User: What surface does this minibinder cover on its target, the ATP-binding protein of a Staphylococcus ABC transporter?

Target: MQQNPLYNDLTGRENLTFFARIYMRDKEDIKKRVNLCSSMVQLDNDLDKKVEMYSGGMKRRLSLAISFLQNPNILILDEPTVGIDPKLRQTIWKDLTKAKAEDKCIIVTTHVLDEATRCDKLVLMNQGKILATGTPDEVKKQYHTDTIEGVFLNMEG

Starting binder: MKKEYISKLELIKLIQKKWKELGEDYSSLINSEEEGQVSLAEPKGKPKKSFDEIFKMMEDLVN

Predicted starting complex, target first:
């Protein structure tokens, strides 16, 4: 498992700035990137608190913001919205959709089927098996259903 | 011998390894002990080739 550790004795801003400096040198670009990424996960009002004061959900949001800092062309997000409230989840998905429009390669894993179908290609998994691959339409056609939820129902039934 | 069972974490690690082999810079966030589906945004420009190789790898894992 590879992920950037959080520095609990530093603020959210200090964490973001530290990681941004791995990839960027211009101080103004760093400020802009930190502000953008923190806003995407709605941490702007909590940036000057030490991470040790963050809830688990806030720590997950900070980790997500860190993954955006380098503005990567390729992004792997494993359950990026777990433990995040529904309104913020929609905002995060809007931002990922915007990144898709910027011609990025984005891989997201999620239990939330509505989120999973916001994609060009889908890989359906259950209990350690890859059961189907393809566009959402191809997978739905294969399992004779109009919904991805129906894919799982027809797969089991 | 084809592998019939793969955890989500194992799949993510295979994807990361393949992209590293292809020389792609990537960012990742790994949160998961849970099952889930893999949703992919297919690029149209420069990263398309590496996407196709990753997606082909996953197609080859289908039982």
């Amino acid at each position: 498992m590879q992920q950037n550790p959080l520095y609990n004795d530093l603020t959210g801003r200090e964490n973001l700035t530290f990681f941004a400096r791995i990839y960027m040198r211009d101080k103004e670009d760093i400020k802009k990137r930190v502000n953008l990424c923190s806003s995407m996960v709605q941490l702007d009002n909590d940036l000057d608190k030490k991470v040790e004061m963050y809830s688990g959900g806030m720590k997950r949001r900070l980790s997500l913001a860190i993954s955006f800092l380098q503005n990567p062309n390729i992004l792997i997000l494993d359950e990026p919205t777990v433990g995040i409230d529904p309104k913020l989840r929609q905002t995060i998905w809007k931002d990922l959709t915007k990144a898709k429009a910027e011609d990025k390669c984005i891989i997201v894993t999620t239990h939330v089927l509505d989120e999973a179908t916001r994609c060009d290609k889908l890989v359906l998994m259950n209990q350690g098996k890859i059961l189907a691959t393809g566009t959402p339409d191809e997978v739905k056609k294969q399992y004779h259903t109009d919904t991805i939820e129906g894919v799982f129902l027809n797969m089991e039934g | 011998m084809k592998k019939e069972y793969i955890s989500k974490l194992e799949l993510i690690k295979l994807i990361q390894k393949k992209w590293k082999e292809l020389g792609e810079d990537y960012s990742s966030l790994i949160n998961s002990e849970e099952e889930g589906q893999v949703s992919l945004a297919e690029p149209k420009g420069k990263p398309k080739k590496s996407f196709d190789e990753i997606f082909k790898m996953m197609e080859d894992l289908v039982n």

Expert: It covers mainly the target's strands, pairing with them through two strands of its own, while two helices add side-chain packing. All structures and outcomes here are computed rather than measured, with each mutation's effect inferred from how a structure predictor rates the interface.

User: Round one is Ile12Arg/Leu40Trp/Leu61Met. Ile12 touches target Asp78 and Thr109, Leu40 target Ile107 and Lys121, and Leu61 target Ile130. Is the variant stronger or weaker than the start?

Expert: Far weaker, by prediction. No reliable pose emerges, so contacts cannot show which mutation is responsible.

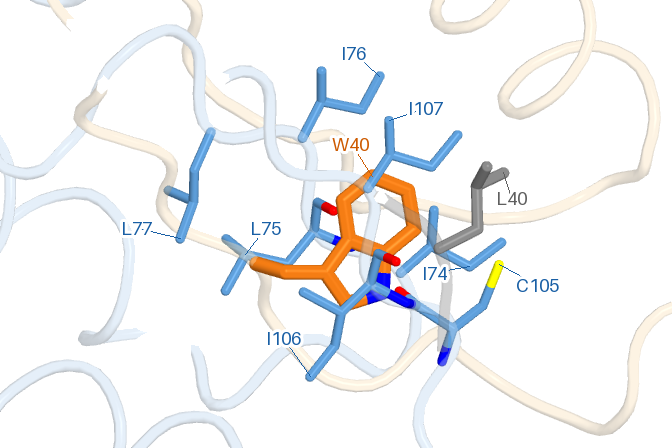
Leu40Trp overlaid on the earlier pose near target Ile76 and Ile107, with the old side chain gray, the new orange and target residues blue. Only one of the repeated predictions is pictured each time, with dashes for its possible hydrogen bonds; the description keeps to bonds found in a majority of the models.

User: Tyr5His alters a loop residue lying against target Gly128 and Lys129. Is it worth keeping?

Expert: Not especially; predicted binding barely changes. Histidine keeps both contacts, suggesting tyrosine is not essential here.

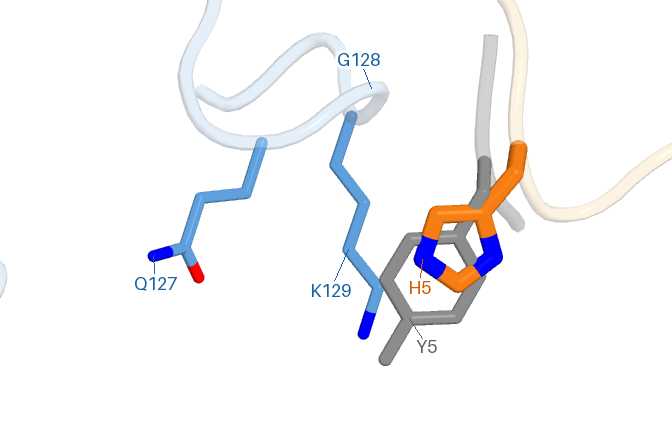
Tyr5His beside target Gly128 and Lys129.

User: In Glu4Lys/Leu40Phe/Glu59Ser, Glu4 grazes target Gly128 and Lys129, Leu40 meets target Ile107 and Lys121, and Glu59 target Thr133. Does this reduce binding?

Expert: No, predicted binding holds. Lys4 stays peripheral and Ser59 hydrogen-bonds to target Thr133. Phe40 adds target Val123 while binder Val38 loses it, possibly an even trade.

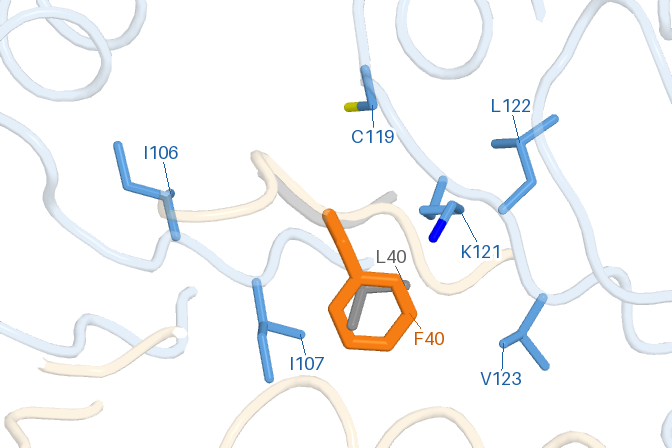
Leu40Phe among target Ile107, Lys121 and Val123.

User: What does Leu40Lys alone, at that same strand position, do to the complex?

Expert: It greatly weakens the modelled complex, leaving no dependable pose. A positive charge probably fits poorly between the target's hydrophobic Ile107 and positive Lys121.

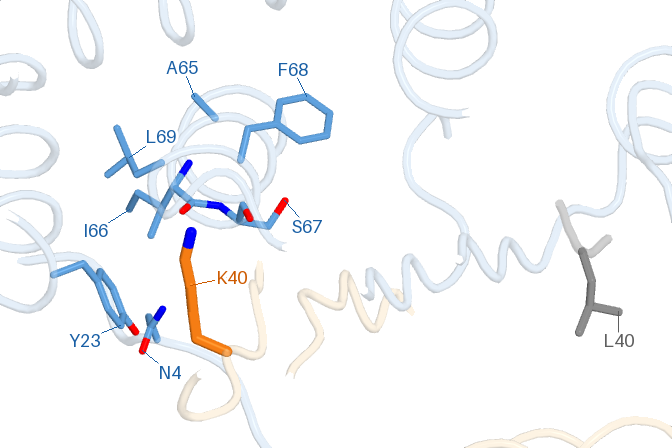
Leu40Lys overlaid on the earlier pose, with target Ile66, Ser67 and Phe68.

User: In Leu9Val/Ser39Tyr/Val62Phe, Leu9 has no steady contact, Ser39 touches target Cys119 and hydrogen-bonds to the target's Ala116 backbone, and Val62 skims target Ile130. Beneficial, detrimental or neutral?

Expert: Neutral in the prediction, so the start remains the running best. Tyr39 loses that bond but reaches target Thr110, Glu115 and Leu122, and Phe62 rests on target residues 130–132. Losses elsewhere, including binder Asn63's backbone bond, may offset this.

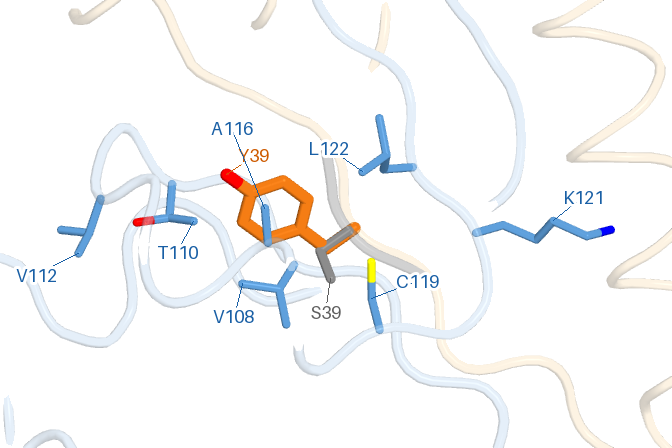
Ser39Tyr near target Thr110, Ala116 and Leu122.

User: Ile12Leu/Pro47Met changes both helices. Ile12 contacts target Asp78 and Thr109, while Pro47 hardly reaches target Asp103 and Cys105. Stronger or weaker?

Expert: Predicted to be far stronger, it becomes the running best. Leu12 keeps the same partners, while Met47 settles against target Asn73 and Ile74. Methionine's reach may explain the gain, though this round cannot separate the two mutations.

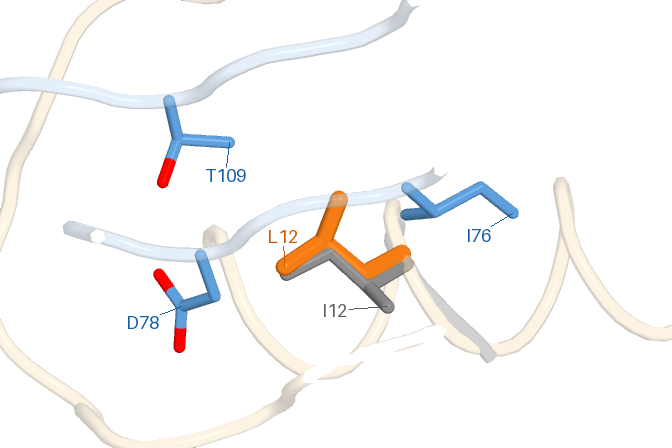
Ile12Leu beside target Asp78 and Thr109.

User: Gln37, on the second strand, touches target Leu113, Ala116 and Leu124 and hydrogen-bonds to the target's Met125 backbone. Is Gln37Leu worth adopting?

Expert: No, predicted binding declines sharply. Leucine retains backbone pairing and much of the packing, but its side chain cannot hydrogen-bond, which is the likely cost.

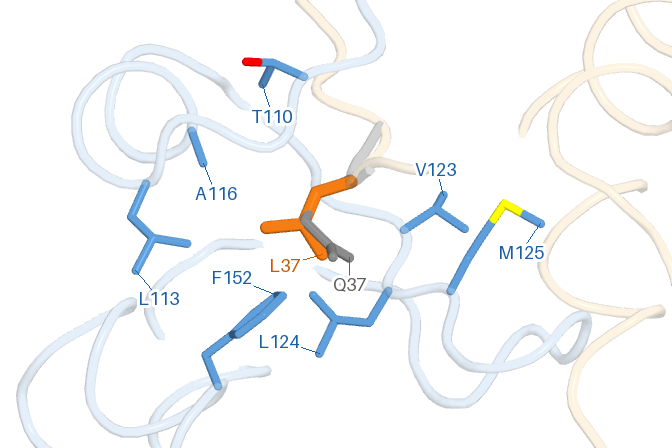
Gln37Leu near target Leu113, Leu124 and Met125.

User: Does Gln37Tyr, replacing that same glutamine, reduce binding?

Expert: Yes, the predicted drop is large. Tyrosine packs more widely, adding target His111, Leu122 and Ile148, but the bond to target Met125 disappears, as does binder Ser39's to target Ala116. Extra packing apparently cannot replace a well-placed amide.

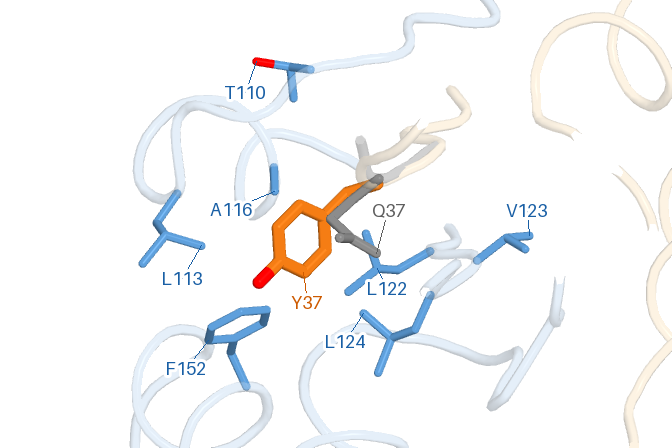
Gln37Tyr among target Leu113, Leu122 and Leu124.

User: Phe55 lies on target Lys121 and Thr133, and Asn63 touches target Lys129 and pairs with the target's Ile130 backbone. What does Phe55Ile/Asn63Leu do to the complex?

Expert: It weakens it in the model. The smaller Ile55 keeps only target Lys121, and Leu63 loses the backbone pairing. Either loss could be responsible.

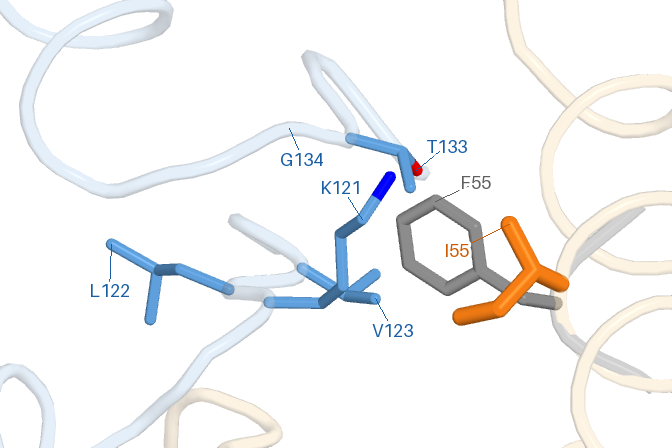
Phe55Ile near target Lys121 and Thr133.

User: Ala41, on the second strand, contacts target Lys100 and Ile106. Which label fits Ala41Leu: beneficial, detrimental or neutral?

Expert: Beneficial, by prediction, and it joins the running best. Leucine preserves backbone pairing and extends to target Leu96 and Cys119, probably filling hydrophobic space that alanine leaves empty.

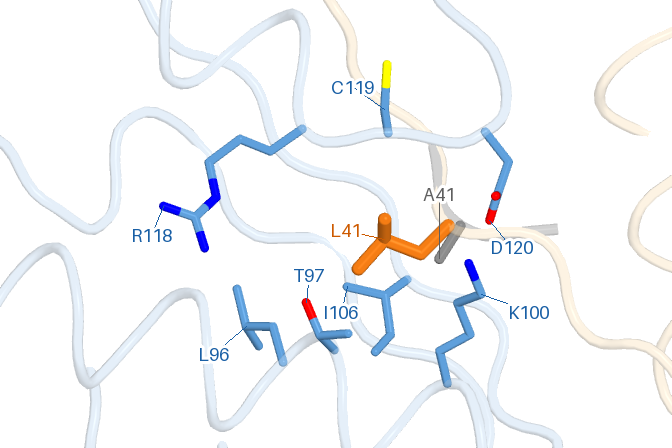
Ala41Leu among target Leu96, Lys100, Ile106 and Cys119.

User: In Ser7Arg/Leu29Trp/Phe55Glu, Ser7 brushes target Met125, first-strand Leu29 meets target Gln3, Ser63 and Leu64, and Phe55 target Lys121 and Thr133. Stronger or weaker?

Expert: Much weaker in the prediction, with no trustworthy pose. Crowding by tryptophan or lost phenylalanine packing is plausible, but neither is isolated.

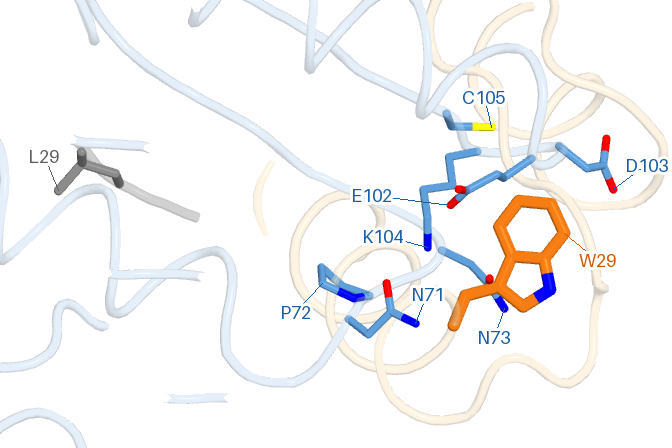
Leu29Trp overlaid on the earlier pose, with target Pro72, Asn73 and Asp103.

User: Gln16 only grazes target Ile76, and Glu35 lightly contacts target Glu79, His111, Asn126 and Gln127. Is Gln16His/Glu35Tyr worth keeping?

Expert: No, computed binding declines. His16 leans on target Met1 and Ile76, while Tyr35 stays marginal. These contacts do not explain the decline.

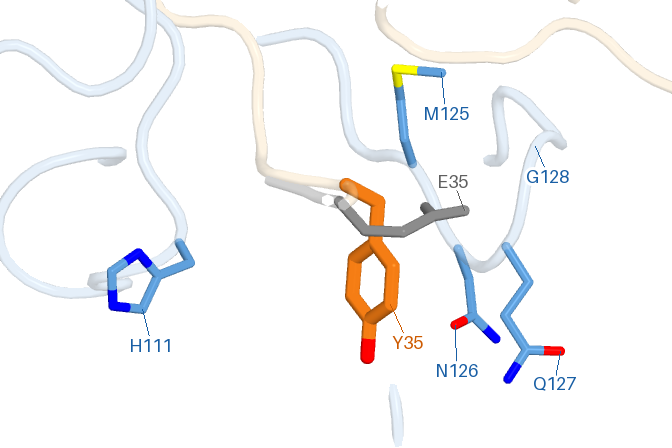
Glu35Tyr near target His111 and Gln127.

User: Tyr5 now rests on target Gly128. Does Tyr5Glu reduce binding?

Expert: No, modelled binding holds, and the running best is unchanged. Glutamate keeps that contact, again suggesting a tolerant position.

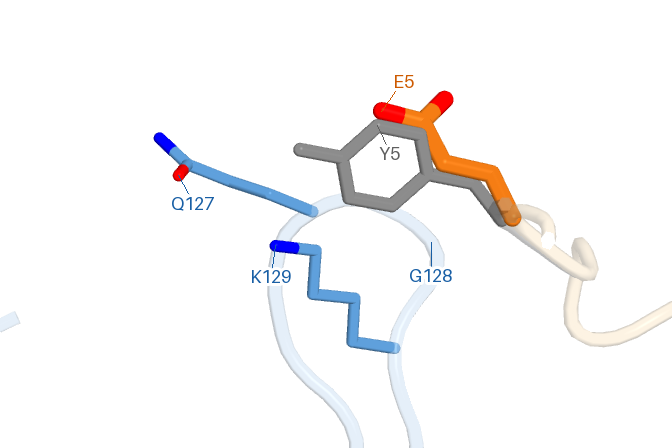
Tyr5Glu beside target Gly128.

User: Pro43 sits in a loop against target Asp103, Lys104 and Cys105. How does Pro43Thr affect the complex's strength?

Expert: It is predicted to weaken it. Threonine hydrogen-bonds to target Asp103 but leaves target Cys105. Binder Glu42 also loses its salt bridge to target Lys121, and binder Met47 its hold on target Asp103. Proline's rigidity may position these neighbors.

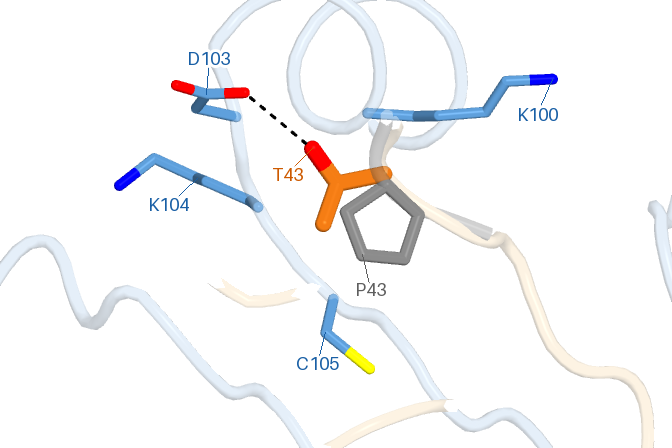
Pro43Thr beside target Asp103, Lys104 and Cys105.

User: Leu12Ile restores the original residue where leucine touches target Asp78 and Thr109. Beneficial, detrimental or neutral?

Expert: Neutral as modelled, so Leu12 stays. Isoleucine has the same partners, and their apparent equivalence points to Pro47Met as the source of round six's gain.

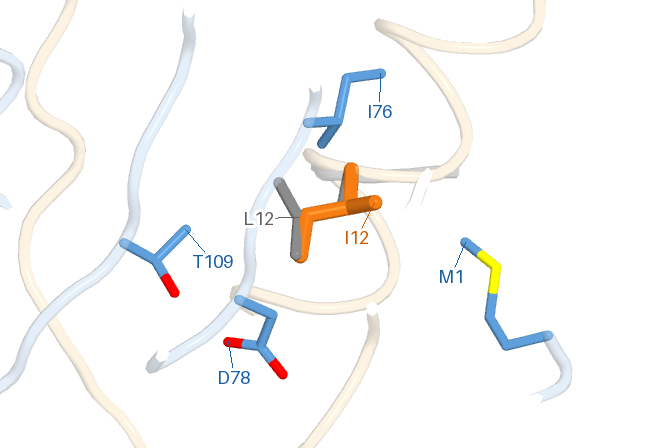
Leu12Ile beside target Asp78 and Thr109.

User: In Tyr5Glu/Trp19Ala/Ser39Leu, Tyr5 touches target Gly128, Trp19 target Ile74 and Cys105, and Ser39 target Ala116 and Cys119. Stronger or weaker than the running best?

Expert: Far stronger by prediction, so all three carry forward. Leu39 gives up serine's side-chain hydrogen bond but adds target Trp93, Thr110 and Glu115. Ala19, in the first helix, scarcely reaches the target, while binder Asp25 gains backbone bonds to target Asn73 and Ile74. Since Tyr5Glu alone is neutral, the likely cause is leucine's hydrophobic packing, room freed by removing tryptophan, or both.

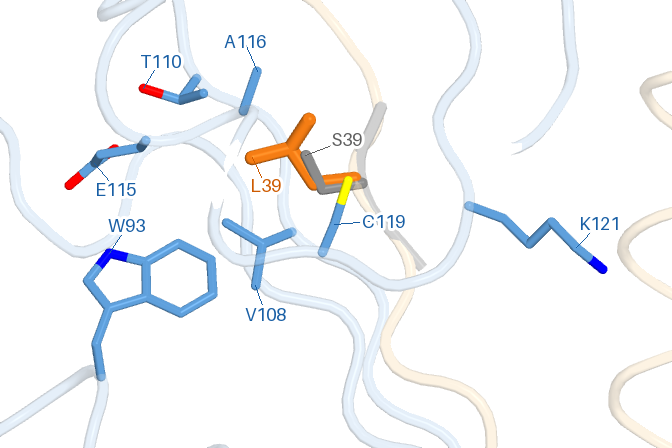
Ser39Leu among target Trp93, Thr110, Ala116 and Cys119.

User: Which design is best overall?

Expert: The one carrying Tyr5Glu/Ile12Leu/Trp19Ala/Ser39Leu/Ala41Leu/Pro47Met, predicted to bind far better than the start, with a confidently modelled interface.

Its sequence: MKKEEISKLELLKLIQKKAKELGEDYSSLINSEEEGQVLLLEPKGKMKKSFDEIFKMMEDLVN

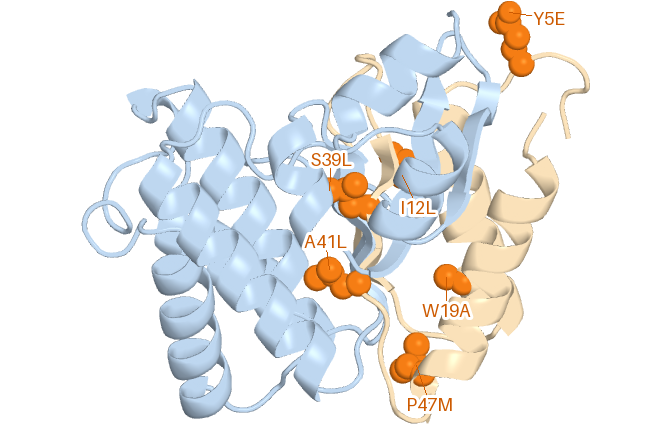
The final complex, with the target pale blue, the binder pale orange and side chains differing from the start as orange spheres.

User: What does this target want from a binder?

Expert: The predictions favor backbone pairing through binder positions 27–29 and 37–41, supported by hydrophobic side chains. On the second strand, that means leucine at 41, leucine or phenylalanine at 40, and probably leucine at 39, with glutamine at 37 to hydrogen-bond to target Met125. Beyond it, they favor proline at 43 and probably methionine at 47. Position 5 is permissive, and 12 accepts leucine or isoleucine.

They disfavor lysine at 40, threonine at 43, and trading the amide at 37 for more packing. Replacing binder Leu29, Phe55 or Asn63, or putting arginine at 12, also looks risky, though that evidence comes only from combined mutations.